# Helix packing and strand pairing on a Tox-MPTase3 domain

The site considered here, on the Tox-MPTase3 domain-containing protein of *Empedobacter brevis*, poses a double chemical problem. Its helices present nonpolar side chains that a partner must cover, while an adjoining β-strand offers backbone groups that need precisely aligned hydrogen bonds. An 86-residue minibinder has to meet both demands with one small fold. All structures and outcomes below are computational predictions, and none is a measurement of binding.

Target sequence: MKSIIDIISNSPTLQTLWKNANYVKIKLSVEQKYSRKGLTLNGQVIDELLANSNNEYISHKAFNIELYKAAFSTFSQLAYTIGHEFVHVKHINSGFTLKVYNKMDIGEGKKYLERLAYTWEINFGNSKALDKLRYYE

Starting binder: MSEAEIRALFERKFAELEERLERRLRELAERGLDDEAADAAWLDIPANILTDYFESGAEYDLARGGRLRLRIEREGDEVIIRRIPQ

Predicted starting complex, target first:
């Protein structure tokens, strides 16, 4: 017997998430949320990115995701949003997010990381995420 | 399993669950709850979908490969996912 979370977690990209992370908590909210630019926000990883004095990632074993009302609009959207946020958890937990922010302007780094998460959605079956990829360049 | 076969299987599952979601939303709208009760009932829908177990297809298990064990539990407005060691 499988849950939707089991199925998403067995995506080729996401299988490695659980090698290092032991715990993910998802807080469900009835809030309709928008980004600073007014785009609908479906979810986010709310953990801070931590680094030591040598600018090296300090590993987390536990992560926190918030999901907002728009993520619950359809079952498909809920599934794609969970996987999207899990891509971010994987990148943070591996130190990749910190590496991106160290090598790029932080605004461009955020766009790049979003494109990777939307690419996962496309590969998993969300063809509508192509419009999101174009928005984030 | 081909990408097209995996997508088709997911699309069938999405259609089944979308009908459940739409029915539950319609039932919620008909109950006339106060704001706090309506928020609580609204959160039950995604919480149940995320924690529901449904019949696994052998194609899912074979296409994904490795053995990943997760414990998924609801606690109020939170869904908690723990990796279970092999």
């Amino acid at each position: 017997m499988k849950s939707i979370i089991d199925i998403i977690s067995n995506s080729p990209t996401l299988q490695t998430l659980w090698k290092n992370a032991n715990y993910v908590k998802i807080k469900l909210s009835v809030e309709q949320k928008y980004s600073r630019k007014g785009l609908t926000l479906n979810g986010q990883v709310i953990d801070e990115l931590l680094a030591n004095s040598n600018n090296e990632y300090i590993s987390h074993k536990a992560f926190n995701i918030e999901l907002y009302k728009a993520a619950f609009s359809t079952f498909s959207q809920l599934a794609y949003t969970i996987g999207h946020e899990f891509v971010h958890v994987k990148h943070i937990n591996s130190g990749f997010t910190l590496k991106v922010y160290n090598k790029m302007d932080i605004g461009e780094g955020k766009k790049y990381l979003e494109r990777l998460a939307y690419t996962w959605e496309i590969n998993f079956g969300n063809s509508k995420a192509l419009d999101k990829l174009r928005y984030y360049e | 399993m081909s990408e097209a076969e995996i997508r088709a299987l997911f699309e069938r599952k999405f259609a089944e669950l979308e009908e459940r979601l739409e029915r539950r939303l319609r039932e919620l709208a008909e109950r006339g709850l106060d704001d706090e009760a309506a928020d609580a009932a609204w959160l039950d829908i995604p919480a149940n979908i995320l924690t529901d177990y449904f019949e696994s297809g052998a194609e899912y298990d074979l296409a994904r490969g490795g053995r990943l064990r997760l414990r998924i539990e609801r606690e109020g407005d939170e869904v908690i996912i723990r990796r279970i060691p092999q």

The starting binder lays two helices against the target and pairs its second strand with the target's strand. Each step mutates the reference, meaning the best design so far. Target residues are always identified as such; all others belong to the binder.

## The helical face and its surroundings

The first step, L17I/W42D, alters a helix 1 leucine that rests on target F75 and a helix 2 tryptophan that lies against target V30 and K69. The pair is predicted to be very harmful, and the model finds no reliable binding mode. Trading a broad ring for a short carboxylate probably removes useful packing, although the β-branched isoleucine could also strain its helix.

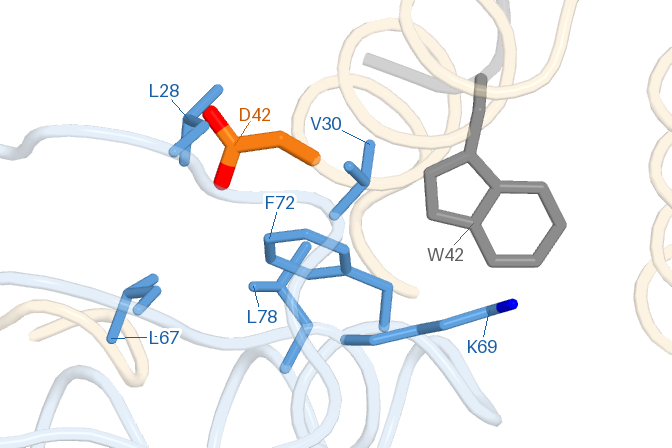
W42D beside target V30, K69 and F72, with the old side chain in gray, the new one in orange and target residues in blue. Here and below, any dashes link polar atoms that lie close in one sampled model; only those that persist from model to model count as bonds in the text.

In D61K/V79S, the helix 2 aspartate only grazes target K2, whereas the strand 2 valine forms a backbone hydrogen bond with target I26. Binding is predicted to weaken greatly, and the complex is no longer well defined. Serine can make the same bond, but it favors strands less than valine does and may loosen the pairing. The charge reversal could also contribute.

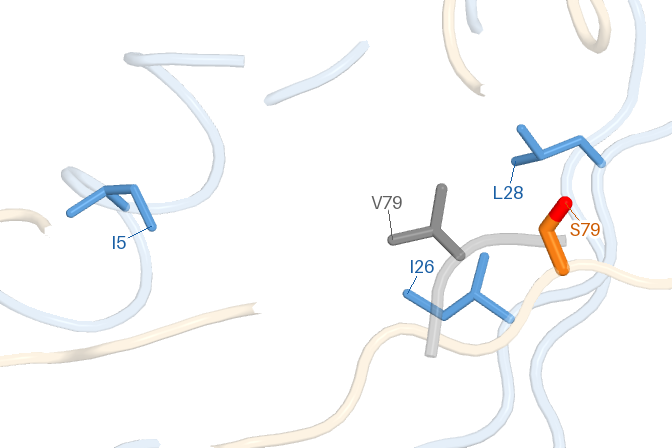
V79S with target I5, I26 and L28.

P46K/L50Q changes two helix 2 residues: P46 contacts target L28 and F72, and L50 contacts target I5, L78 and I82. The result is computed to be highly unfavorable, with no trustworthy placement of the binder. Both mutations bring polar groups to a hydrocarbon surface, which probably offers nothing to replace the water they would shed.

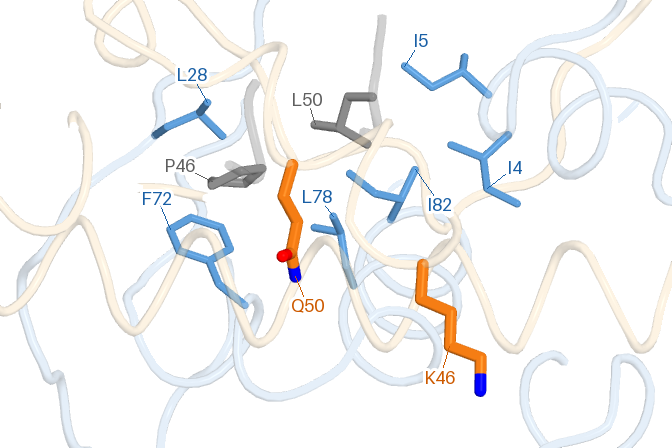
L50Q and P46K among target L28, F72, L78 and I82.

R7Y/G65S involves a helix 1 arginine that brushes target G125 and a loop glycine with no persistent contact. It is predicted to be severely harmful, leaving the binding geometry uncertain. Such sparse contacts do not explain the loss, though the loop may need a conformation accessible mainly to glycine.

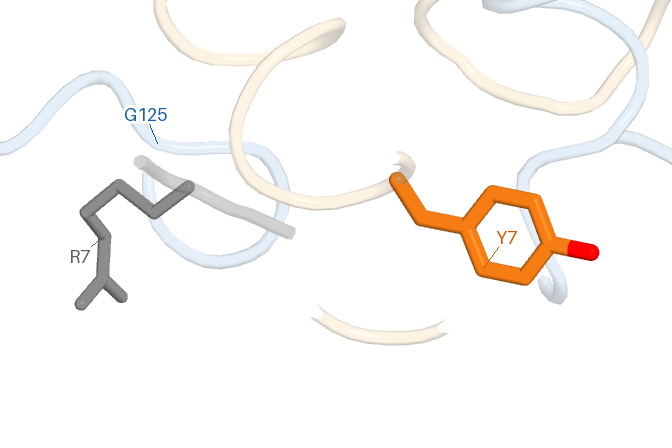
R7Y near target G125.

## Helix 2 and the target's N-terminal region

Y53F/D61E modifies helix 2 where Y53 lies on target M1, K2 and S3 and D61 skims target K2. This step is predicted to strengthen binding, and it becomes the reference. F53 now sits among target I8, F75, A79 and I82, while E61 reaches target L14. Losing the hydroxyl plausibly lets the ring enter a nonpolar pocket, although the two mutations are not separated. Other contacts shift too, suggesting that the partners settle differently.

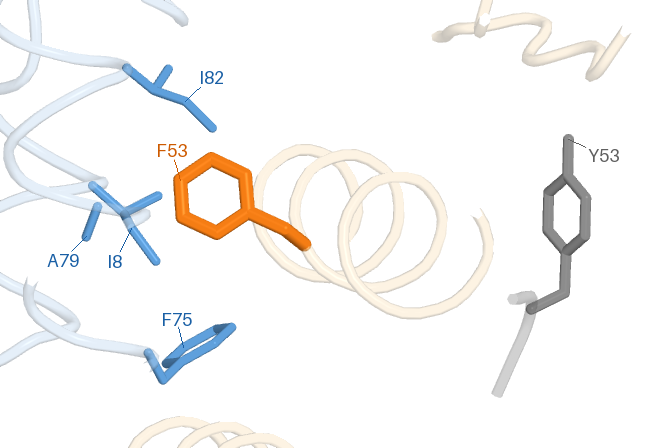
Y53F with target I8, F75, A79 and I82.

In this arrangement, F14 of helix 1 touches target I4, I5, I8 and F75, and E61 rests on target L14. Mutating both, as F14L/E61F, is computed to be unfavorable. L14 no longer reaches target I8, and F61 lies against target S9. Either reduced packing or a poorly accommodated ring at position 61 could be responsible.

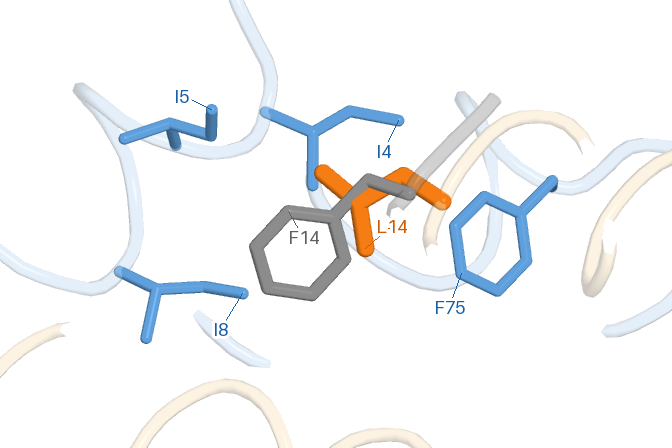
F14L with target I4, I5, I8 and F75.

G57M/I81L replaces a helix 2 glycine in faint contact with target I8 and L14, and a strand 2 isoleucine that touches target L17 and I26 and hydrogen-bonds to the backbone of target V24. The combination is predicted to be helpful and is carried forward. M57 spans target I8, T13 and L14; L81 keeps the earlier contacts and adds packing against target V24. Both appear to fill space, and methionine also favors a helix more than glycine does.

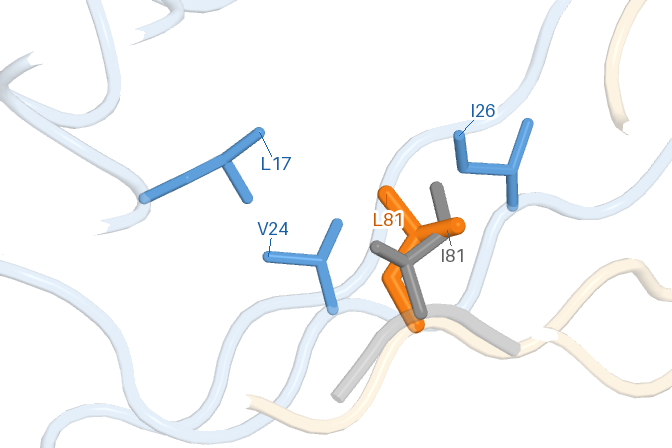
I81L with target L17, V24 and I26.

## The surface around target V30 and L78

L25E/D39G concerns L25 of helix 1, marginally in contact with target F72 and S73, and D39 of helix 2, which leans on target V30. Predicted binding weakens. E25 finds no stable partner, G39 hardly reaches target V30, and W42 loses target S29. Thinner packing or a more flexible helix may account for the decline.

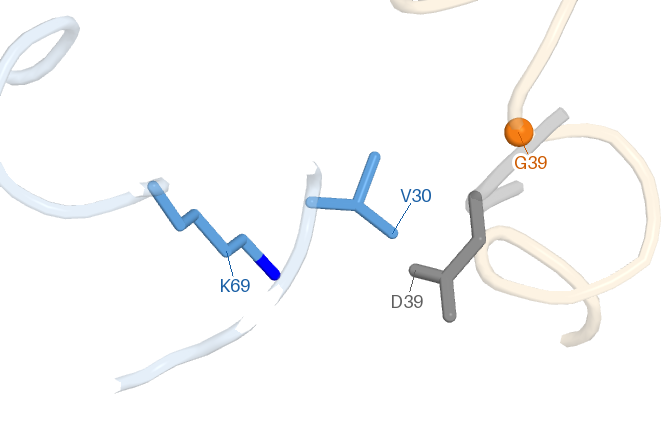
D39G near target V30 and K69.

L21M/L50R exchanges a helix 1 leucine on target F75 and the leucine now enclosed by target I26, L67 and L78. The computed effect is strongly unfavorable, and no convincing complex emerges. Methionine is a conservative replacement, so the likelier cause is a charge forced into a nonpolar pocket, consistent with the earlier glutamine at position 50.

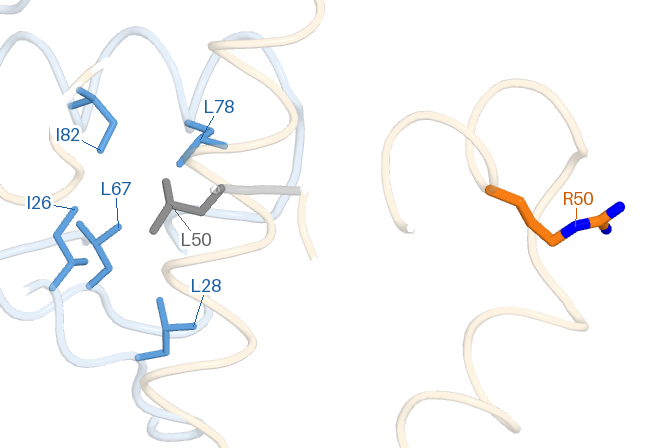
L50R among target I26, L28, L67, L78 and I82.

## The paired strand and the nearby loop

In R67I/L81M, the loop arginine has only a glancing contact with target W18, while L81 fits against target L17, V24 and I26. The step is predicted to be harmful. I67 makes no lasting contact, and M81 retains its backbone bond and packing with target V24 but loses the other two residues. A branched side chain may fill this recess better.

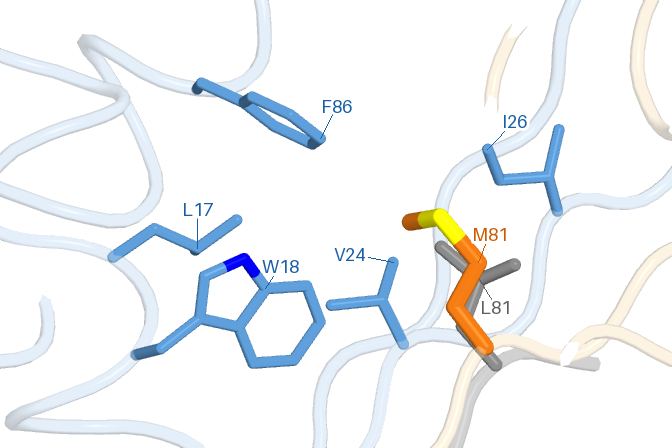
L81M with target L17, V24 and I26.

L68R/R83M alters a loop leucine touching target L17 and W18, and a strand 2 arginine that lies on target W18 and N22 and hydrogen-bonds to the latter. It is predicted to be harmless, but brings no gain, so the reference stands. R68 keeps only target W18. M83 preserves the packing and backbone pairing, suggesting that the lost side-chain hydrogen bond is dispensable.

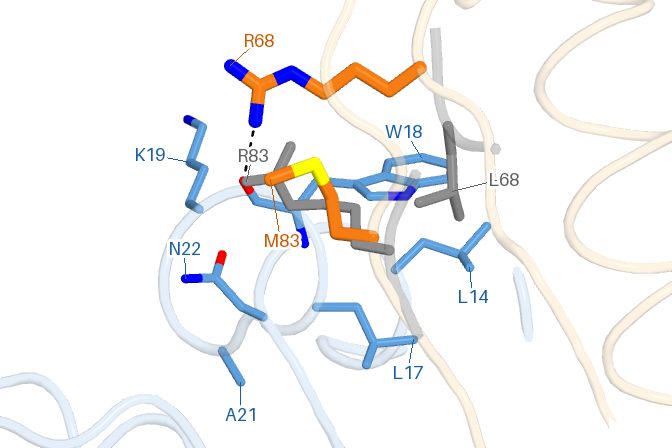
R83M and L68R around target L17, W18 and N22.

With L17S/R82Q, the original residues rest on target F75 and Y23, respectively. The change is computed to be unfavorable. Both contacts survive, although the salt bridge from E78 to target K25 disappears. The contacts give no clear explanation; serine may simply bury less surface or support helix 1 less well.

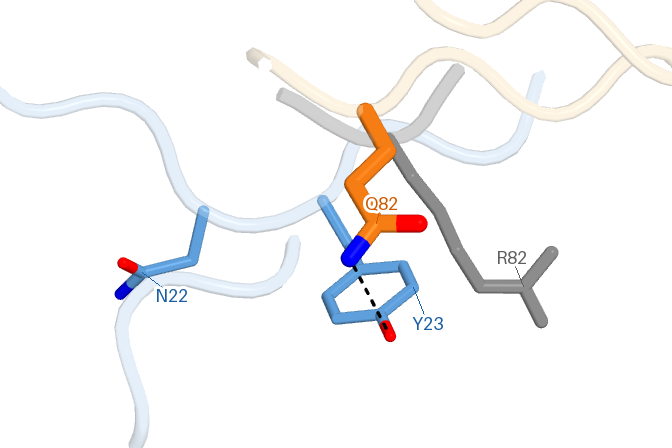
R82Q beside target N22 and Y23.

## The nonpolar center

F10M/F14V removes two helix 1 rings, one just reaching target I5 and the other covering target I4, I5, I8 and F75. Predicted binding is essentially unchanged, and neither mutation is kept. V14 holds only target I5 and F75, while M10 gains firmer contact with target I5, perhaps in compensation. Position 14 therefore need not be aromatic, which casts some suspicion on E61F in the earlier F14L/E61F step.

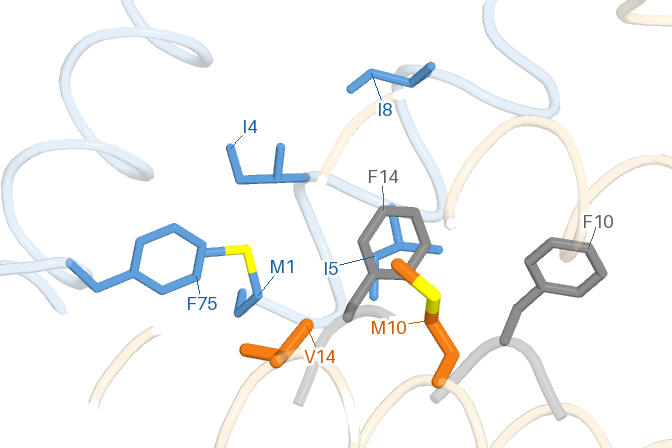
F14V and F10M with target I4, I5, I8 and F75.

F14W/L50R enlarges that same ring and again replaces the leucine facing target I26, L67 and L78. It is predicted to weaken binding drastically, with no dependable docked structure. Since both variants carrying R50 behave this way, buried charge is the probable cause, and little can be concluded about tryptophan.

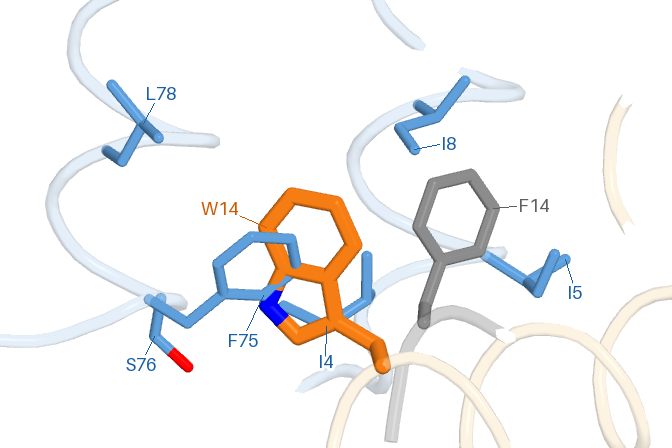
F14W with target I4, I5, I8 and F75.

P46A/Y60F acts on helix 2, where the proline touches target F72 and the tyrosine target I5. The pair is computed to be favorable and becomes the reference. A46 keeps its contact, and F60 covers target I8 as well as I5. Alanine restores a backbone NH and may regularize the helix, while the loss of a hydroxyl may ease burial of the ring. Their separate contributions are unknown.

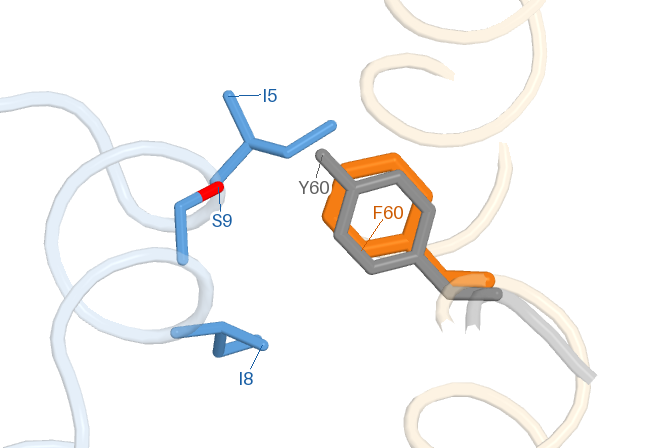
Y60F with target I5, I8 and S9.

L50V/E78S shortens the leucine contacting target I26, L67, L78 and I82, and the strand 2 glutamate that lies along target K25 and K27 and forms a salt bridge with the former. The computed effect is neutral, and the reference is retained. V50 touches target I26 and F72, while S78 keeps target K25 without the bridge. Position 50 seems to depend more on nonpolar character than on exact size.

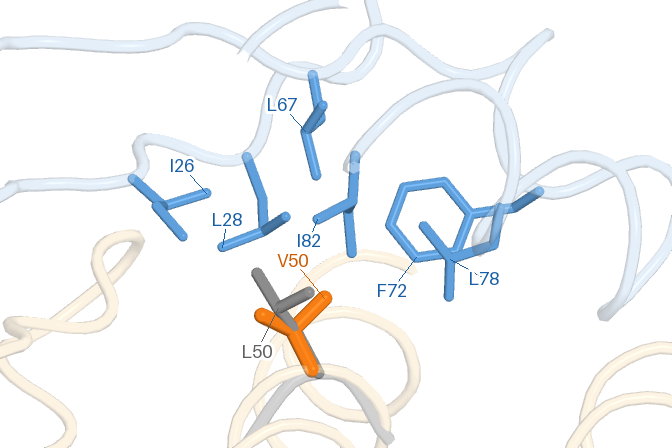
L50V among target I26, L67, F72, L78 and I82.

## The borders of the interface

R67H/D77E changes two loop residues: R67 now lies on target W18, and D77 pairs with the backbone of target L28. The step is predicted to be harmless, without displacing the reference. Both interactions persist, presumably because histidine also offers a flat surface and backbone pairing is indifferent to a slightly longer side chain.

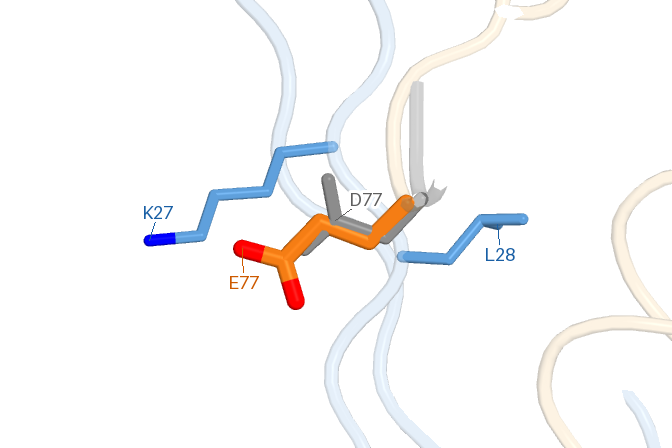
D77E beside target K27 and L28.

In L21K/I80Y, the leucine contacts target F75 and the strand 2 isoleucine contacts target Y23. Predicted binding stays about level, so the pair is set aside. K21 retains target F75 and hydrogen-bonds to the backbone of target F72 and S73, and Y80 adds target K25. These gains may be offset by losses elsewhere, including the backbone bond between R83 and target N22.

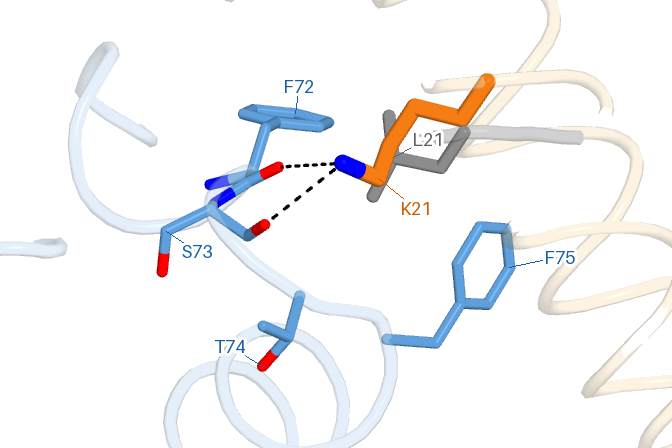
L21K with target F72, S73, T74 and F75.

F14Y/L21F revisits the ring on target I4, I5, I8 and F75 and the leucine on target F75. It too is computed to be neutral and is not adopted. Y14 reproduces the phenylalanine's contacts, and F21 adds target F72, but F53 loses target I8 while gaining target L78. Packing appears to be redistributed more than improved.

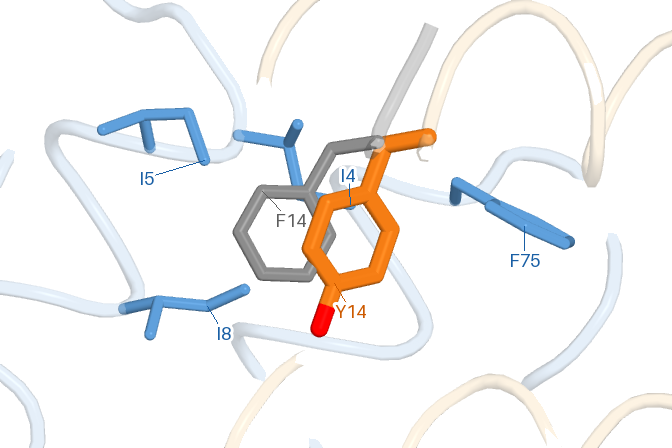
F14Y with target I4, I5, I8 and F75.

## The interface as a whole

The best design carries P46A/Y53F/G57M/Y60F/D61E/I81L. It has a confidently modelled interface and is predicted to bind far better than the starting binder.

Final binder: MSEAEIRALFERKFAELEERLERRLRELAERGLDDEAADAAWLDIAANILTDFFESMAEFELARGGRLRLRIEREGDEVILRRIPQ

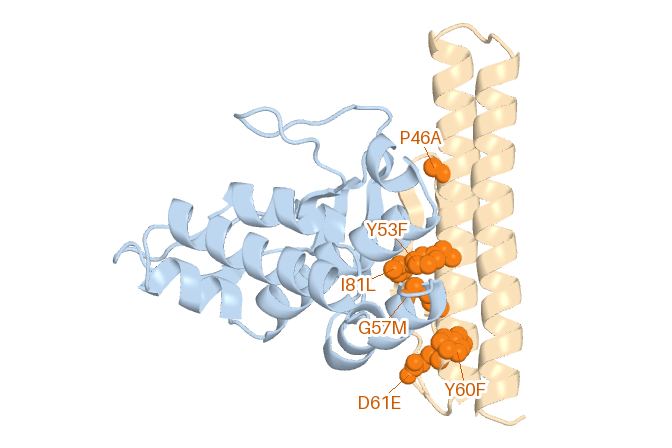
The final complex, with the target in pale blue, the binder in pale orange and side chains that differ from the start as orange spheres.

Because mutations come in pairs, individual preferences remain inferences. The predictions favor a continuous nonpolar face on helix 2: a large ring at 42, alanine at 46, leucine or valine at 50, phenylalanine at 53 and 60, and methionine at 57. This face covers target I5, I8, L14, I26, F72, F75, L78 and I82. On helix 1, leucine at 17 and a hydrophobic residue at 14 complete the packing around target F75.

They also favor backbone pairing from positions 77, 79, 81 and 83 to target L28, I26, V24 and N22, with valine at 79 and leucine at 81. Positions 21, 68, 77, 78, 80 and 83 tolerate some side-chain variation, and extra contacts there bring no evident gain. The clearest thing to avoid is a polar or charged residue at 50. Charge at 42 or 46, serine at 17 or 79, glycine at 39, and replacement of R7 or G65 also warrant caution.